# Swapping residues in a minibinder against a Curtobacterium DUF6998 protein

The target is a DUF6998 domain-containing protein from Curtobacterium: MPAPQPPFDAASMSVRELLASYVAILDELETRHIIRTRNSPLGDLAETLAQRMYGGTLQKNSGKSFDLLTEDGQRVQVKARAVIPGKPAGAFSALRTWDFELGLFILLDAATYDILWARELTPESAEPLGYKYGYTNSTTIAVRRVATVGRDVTDALTAAYDRIDEPADE

The starting design is a 67-residue minibinder: GSDDDDDEMERLFREFDAVIRRLARRSSSESDRREILRLHAAFERGLEDGDFDRMERVLRQARRRLR

Predicted structure:
Amino acid sequence: MPAPQPPFDAASMSVRELLASYVAILDELETRHIIRTRNSPLGDLAETLAQRMYGGTLQKNSGKSFDLLTEDGQRVQVKARAVIPGKPAGAFSALRTWDFELGLFILLDAATYDILWARELTPESAEPLGYKYGYTNSTTIAVRRVATVGRDVTDALTAAYDRIDEPADE
Amino acid sequence: GSDDDDDEMERLFREFDAVIRRLARRSSSESDRREILRLHAAFERGLEDGDFDRMERVLRQARRRLR
């Protein structure tokens, strides 16, 4: 039961503290059978991390075929999933176009929002890994198939994450 | 284990894609097309979540529509 407690002071918390608190709130709502799924800030966080790691400009419109344009002109598509360790990680959300130079695929721990791994793939290396639906002309890539493919950027992305509470570079 | 899960995902995907393509070939109305898209979206969510039970339920629904 909520008591007359002071307000939650989000402004004084790190990003990781805020995400951990968010997860705890979702856990409690699920325990109370208020929710059955977890909508999350995962995609936005992943795009922000990509921007911190690569530099460049995030694309603001939801209709774009890529998420980030680097300063040297590379188009980056960002895909992220969160997994409860020991449970199936599933698949990244479907790709409908391949109009990017780099795909950044990120797996996070659903409880901590720590990066478990991050992989950088080209469309050429990513597309064959997927399940292509003929009717919608879309491709879904299982998380497990990406885990050992492409360039391992886990450490670089984690370094960007460790600095996420600092002002962004110009 | 996880290899068995990959084989099961592949099987369910292939069967579903085949059924949807057959439904699409005989589709003649907007209502049919809307239902095909609904089934596809539901299966896709199951695949993304690794939810084999949901994938199988949607596949059964799609097969019933072929009859």

The site centers on a target strand carrying Tyr131, Lys132 and Tyr133, and the following loop, Gly134 to Thr136. Around it lie Arg144, Arg145, Arg81 and a loop containing Ala91. The binder covers this surface with its first two helices.

Every structure and binding outcome here is predicted, not measured. Each mutant is compared with the parent sequence, meaning the best design so far, and its swaps are carried forward only if it does better.

## 1. Mutant D3N+E44K

Against the parent sequence, D3N+E44K is predicted to bind worse. In the binder's first helix, Asn3 loses the salt bridge that Asp3 makes with target Arg144. In the second, Lys44 rests on target Tyr133 as Glu44 does, but brings positive charge to an arginine-rich surface. Either swap could be responsible.

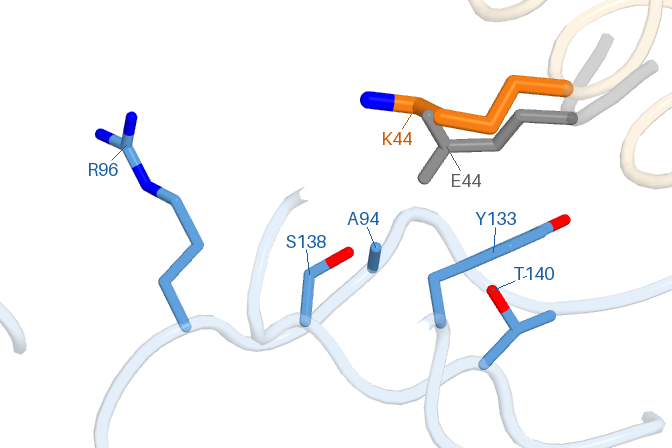
E44K near target Arg96 and Tyr133, with the old side chain gray, the new one orange and target residues blue. In every panel, a dashed line is a polar contact in that particular model; only those that persist from model to model count as bonds in the text.

## 2. Mutant E44L

As a result of E44L, predicted affinity drops. The binder's new leucine lies against target Thr140 instead of Tyr133, and neighboring binder Phe43 also loses touch with that tyrosine. Extra hydrophobicity apparently cannot make up for leaving the ring and giving up a negative charge.

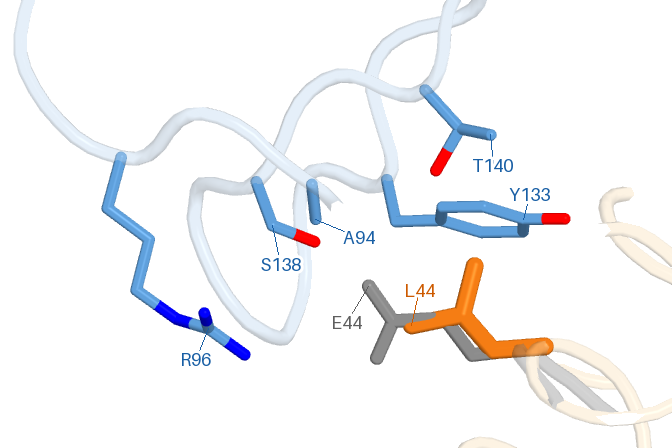
E44L with target Arg96, Tyr133 and Thr140.

## 3. Mutant L47M

With L47M, modelled binding improves. Met47, in the binder's second helix, keeps leucine's contacts with target Tyr131 and Tyr133, gives up Thr140, and gains a backbone-to-backbone hydrogen bond with Ala91. An unbranched, flexible side chain may let the helix settle more comfortably. This mutant becomes the parent sequence.

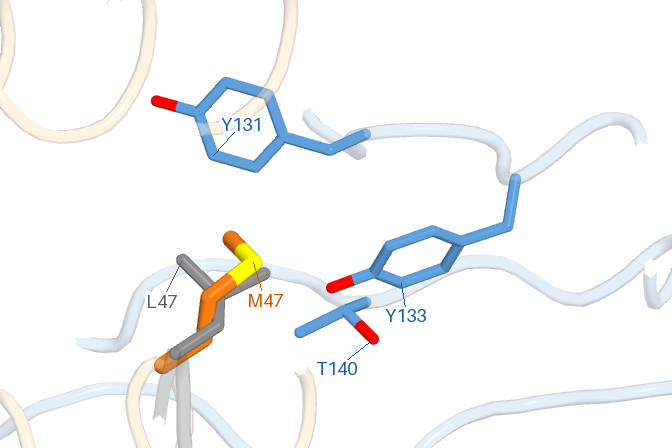
L47M with target Tyr131, Tyr133 and Thr140.

## 4. Mutant H40Y

When the binder is modified through H40Y, its predicted affinity falls. His40 touches target Tyr133 and Thr136 and hydrogen-bonds to the latter. Tyr40 touches both, adds Tyr135, and bonds to that residue's backbone instead. Binder Phe16 gains contact with Tyr133, but Asp17 loses its bond to the Gly134 backbone and Ile20 leaves Tyr135. The larger ring may push the loop away from the first helix.

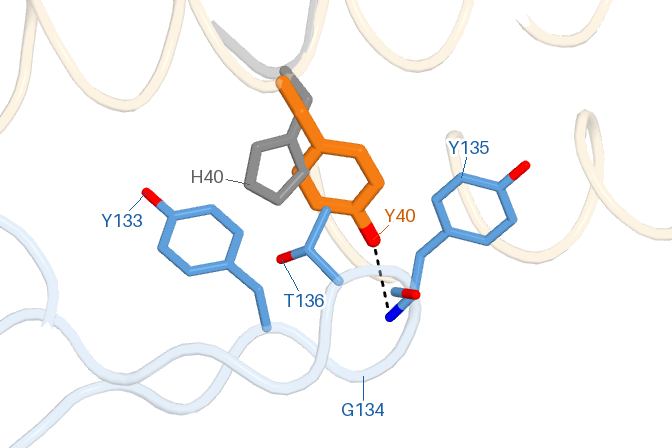
H40Y with target Tyr133, Gly134, Tyr135 and Thr136.

## 5. Mutant D6S

D6S is worth a look because it impairs predicted binding. Binder Asp6 lies against target Arg144 and forms a salt bridge with it, whereas serine offers only a hydrogen bond. Binder Ser2 also stops packing against that arginine, while Met47 picks up Thr140. A neutral hydroxyl seems a poor substitute for the carboxylate.

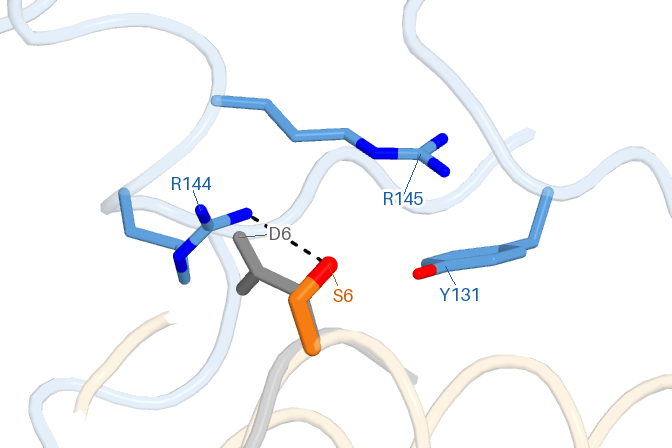
D6S with target Tyr131, Arg144 and Arg145.

## 6. Mutant D3N

Variant D3N roughly matches the parent sequence in computed affinity and is not adopted. Binder Asn3 only grazes target Arg144, so the salt bridge from this position appears dispensable, perhaps because Asp6 supplies another. This points to E44K as the likelier problem in mutant 1, although the parent sequence has since changed.

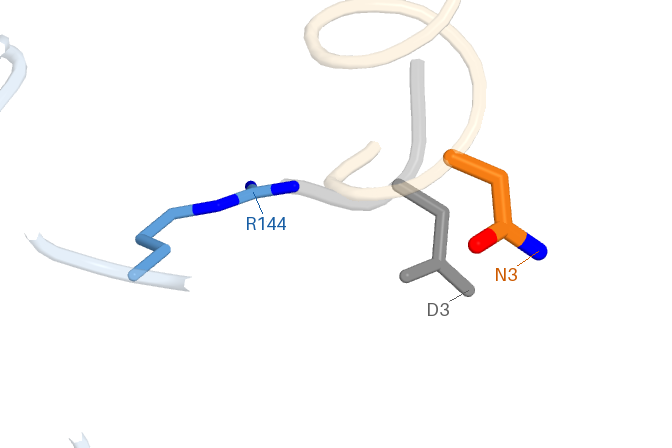
D3N with target Arg144.

## 7. Mutant E48K

Compared with the parent sequence, E48K is predicted to do worse. The binder's backbone at this position still hydrogen-bonds to target Arg81 and Ala91, and the contact with Ser93 remains. These unchanged contacts do not explain the result, though repulsion between the lysine and Arg81 is plausible.

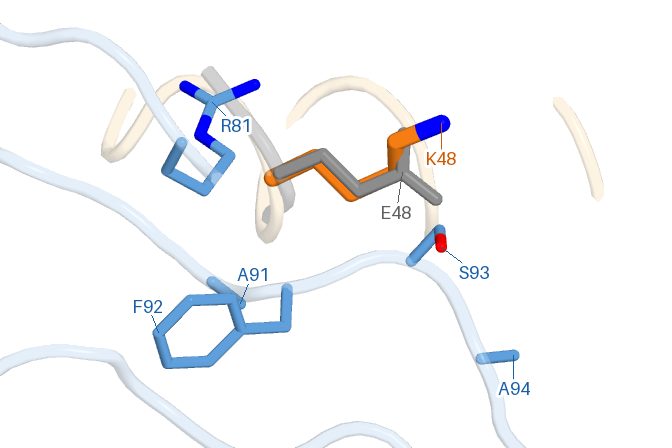
E48K with target Arg81, Ala91 and Ser93.

## 8. Mutant L37I

As a result of L37I, modelled affinity declines. Leu37, in the binder's second helix, is one of several aliphatic residues around target Tyr135, but isoleucine makes no lasting contact with the target. It branches closer to the backbone, which probably leaves it the wrong shape to reach the ring.

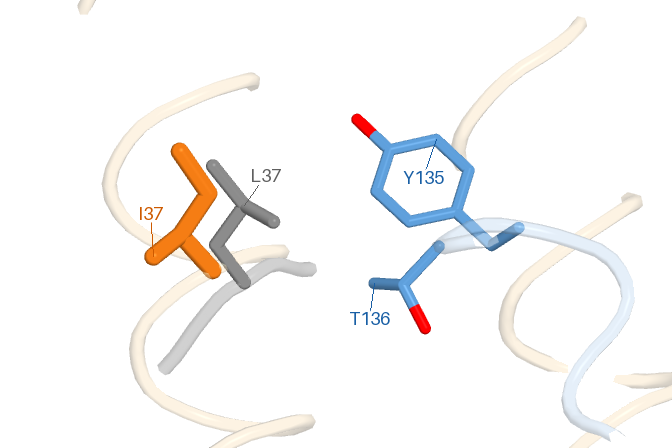
L37I with target Tyr135 and Thr136.

## 9. Mutant F43D

With F43D, predicted binding worsens. Binder Phe43 sits against target Tyr133. Aspartate keeps a contact and adds a hydrogen bond to that tyrosine, while binder Glu44 gains one to Ser138. These bonds apparently do not repay the loss of an aromatic surface and the likely cost of partly burying a charge.

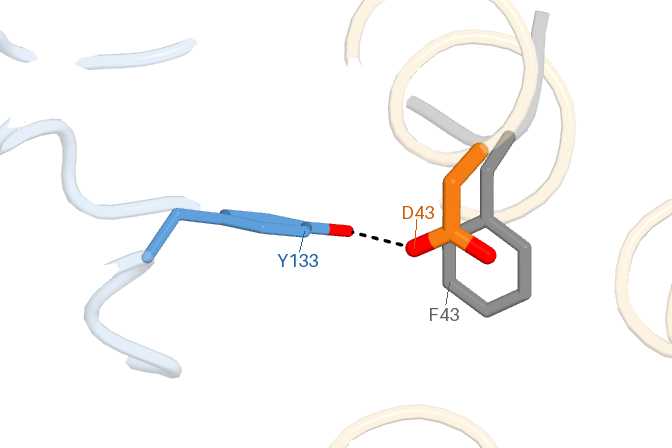
F43D with target Tyr133.

## 10. Mutant D6Q+E10V

When the binder is modified through D6Q+E10V, its predicted affinity falls sharply. Binder Gln6 leaves target Arg144 and leans on Arg145. Val10 keeps the contact with Tyr131 but cannot reproduce Glu10's salt bridge to Arg145. Removing two acids that face arginines is the likely cause, though their shares cannot be separated.

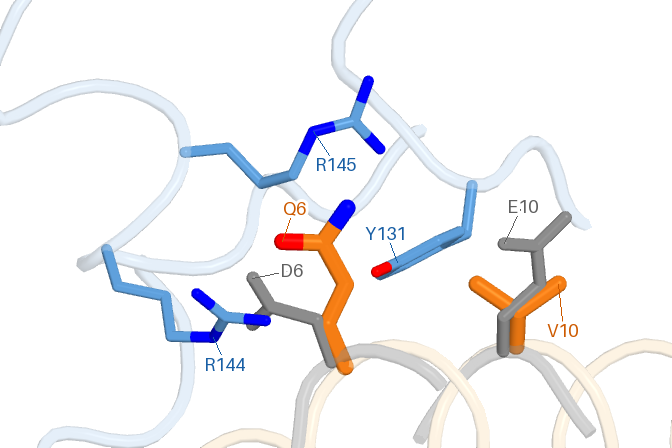
D6Q+E10V with target Tyr131, Arg144 and Arg145.

## 11. Mutant M47F

M47F is worth a look because it weakens modelled binding. Binder Phe47 touches target Ala91, Tyr131, Thr140 and Ala142, but loses methionine's Tyr133 contact and the backbone bond to Ala91. The first helix gains contacts with Thr140 and Tyr135 while loosening its hold on Arg144 and Lys132. The rigid ring seems to shift the whole binder.

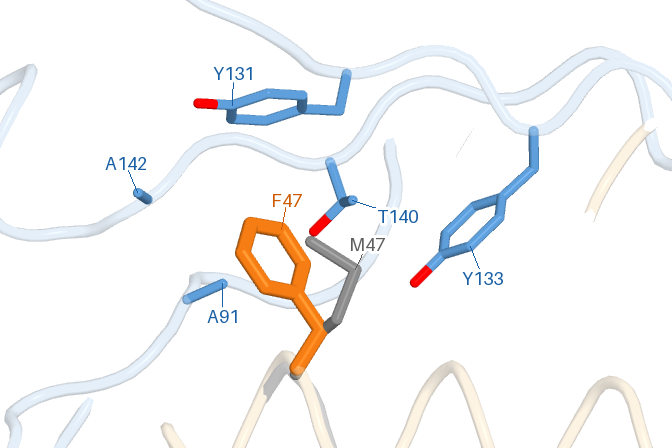
M47F with target Ala91, Tyr131, Tyr133, Thr140 and Ala142.

## 12. Mutant F13I

Variant F13I has far lower predicted affinity than the parent sequence. Phe13, in the binder's first helix, spans target Tyr131, Lys132 and Tyr133, while isoleucine reaches only the tyrosines. Binder Asp17 gains contact with Tyr133, but Asp3 loses its Arg144 salt bridge and Leu37 leaves Tyr135. The broad ring probably helps position the rest of the interface.

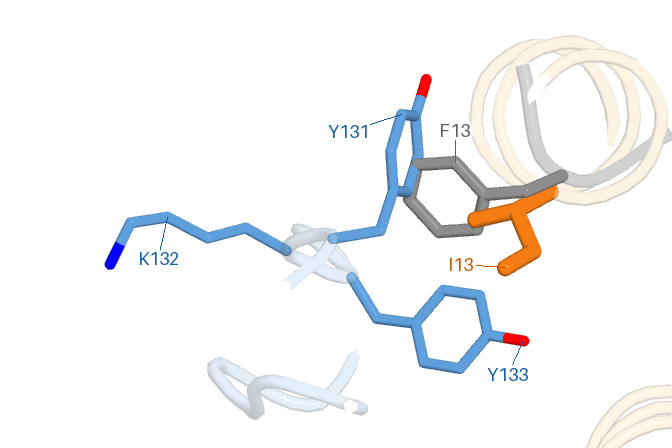
F13I with target Tyr131, Lys132 and Tyr133.

## 13. Mutant F13G+A24Q

Against the parent sequence, F13G+A24Q is predicted to bind far worse. Binder Gly13 scarcely meets target Tyr133, whereas Gln24 keeps alanine's contact with Tyr135. Other contacts rearrange, with binder Met9 moving from Tyr131 to Gly90 and Phe43 leaving Tyr133. Given F13I, the missing ring is the main suspect, and glycine may also weaken the helix. A24Q is not tested alone.

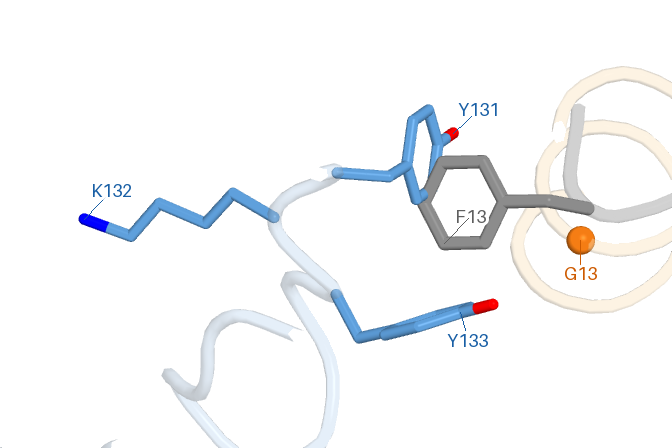
F13G with target Tyr131, Lys132 and Tyr133.

## 14. Mutant R21D

As a result of R21D, predicted affinity rises. Arg21, in the binder's first helix, only brushes target Gly134, and aspartate has no persistent contact. Elsewhere, binder His40 gains Tyr135 but loses its Thr136 hydrogen bond, Glu44 settles against Tyr133, and Met47 reaches Thr140. The benefit looks indirect, perhaps a better charge match with the basic site. Asp21 joins Met47 in the parent sequence.

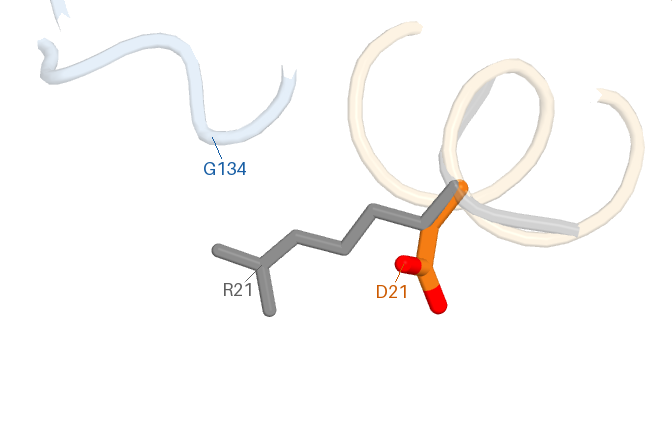
R21D with target Gly134.

## 15. Mutant M9R+E10D

With M9R+E10D, modelled binding improves. In the parent sequence, binder Met9 touches target Gly90 and Tyr131. Arg9 keeps Tyr131 and exchanges Gly90 for Ala142, while the shorter Asp10 adds a hydrogen bond to Glu10's existing contact with Tyr131. The pair may hold this tyrosine more snugly, but neither swap can be credited alone. Both are carried forward.

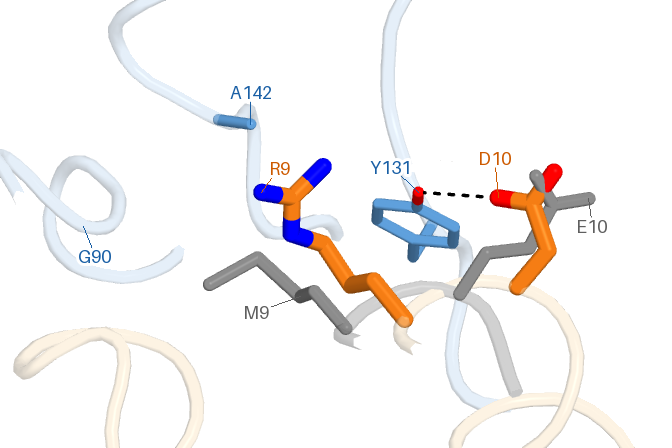
M9R+E10D with target Gly90, Tyr131 and Ala142.

## 16. Mutant R9M+M47L

When the binder is modified through R9M+M47L, its predicted affinity falls steeply. Both swaps restore starting residues. Binder Met9 keeps target Tyr131 but loses Ala142, Leu47 touches Tyr131 and Thr140 just as methionine does, and Asp10 gains a salt bridge to Arg145. These modest changes hardly explain so large a drop, though its direction agrees with mutants 3 and 15.

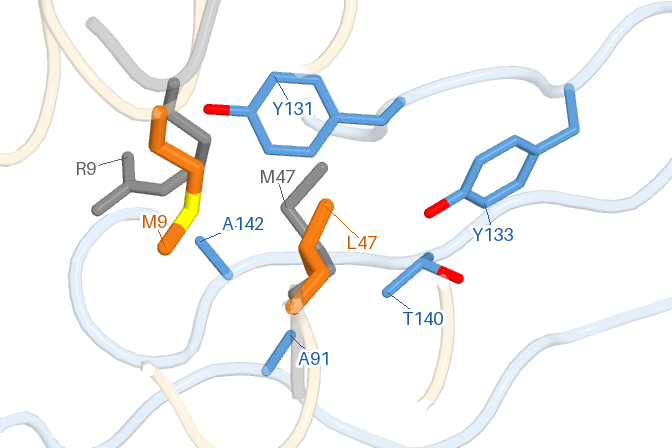
R9M+M47L with target Tyr131, Thr140 and Ala142.

## The resulting design

The best design is mutant 15, which carries M9R+E10D+R21D+L47M: GSDDDDDERDRLFREFDAVIDRLARRSSSESDRREILRLHAAFERGMEDGDFDRMERVLRQARRRLR

It is predicted to bind far better than the starting design, with a confidently modelled interface that also includes a salt bridge from binder Glu44 to target Arg96.

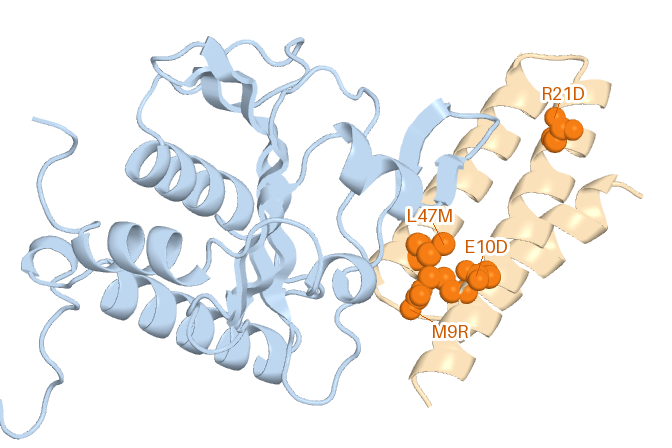
The final complex, with the target pale blue, the binder pale orange and side chains that differ from the start as orange spheres.

## What this target wants

The predictions favor closely fitted cover for the target's three tyrosines. On the binder, that means aromatic Phe13 across Tyr131 to Tyr133, Phe43 against Tyr133, flexible Met47 by Tyr131 and Thr140, and Leu37 against Tyr135. Histidine suits position 40 better than tyrosine, and Arg9 with Asp10 is the preferred pair at Tyr131.

Around this core, the predictions favor acidic binder residues: Asp6 facing target Arg144, Glu44 facing Arg96, Glu48 near Arg81, and Asp21 at the rim. Asp3 appears optional. They argue against lysine at 44 or 48, neutralizing 6 or 44, shrinking the rings at 13 or 43, and placing larger rings at 40 or 47, even where a swap adds new contacts.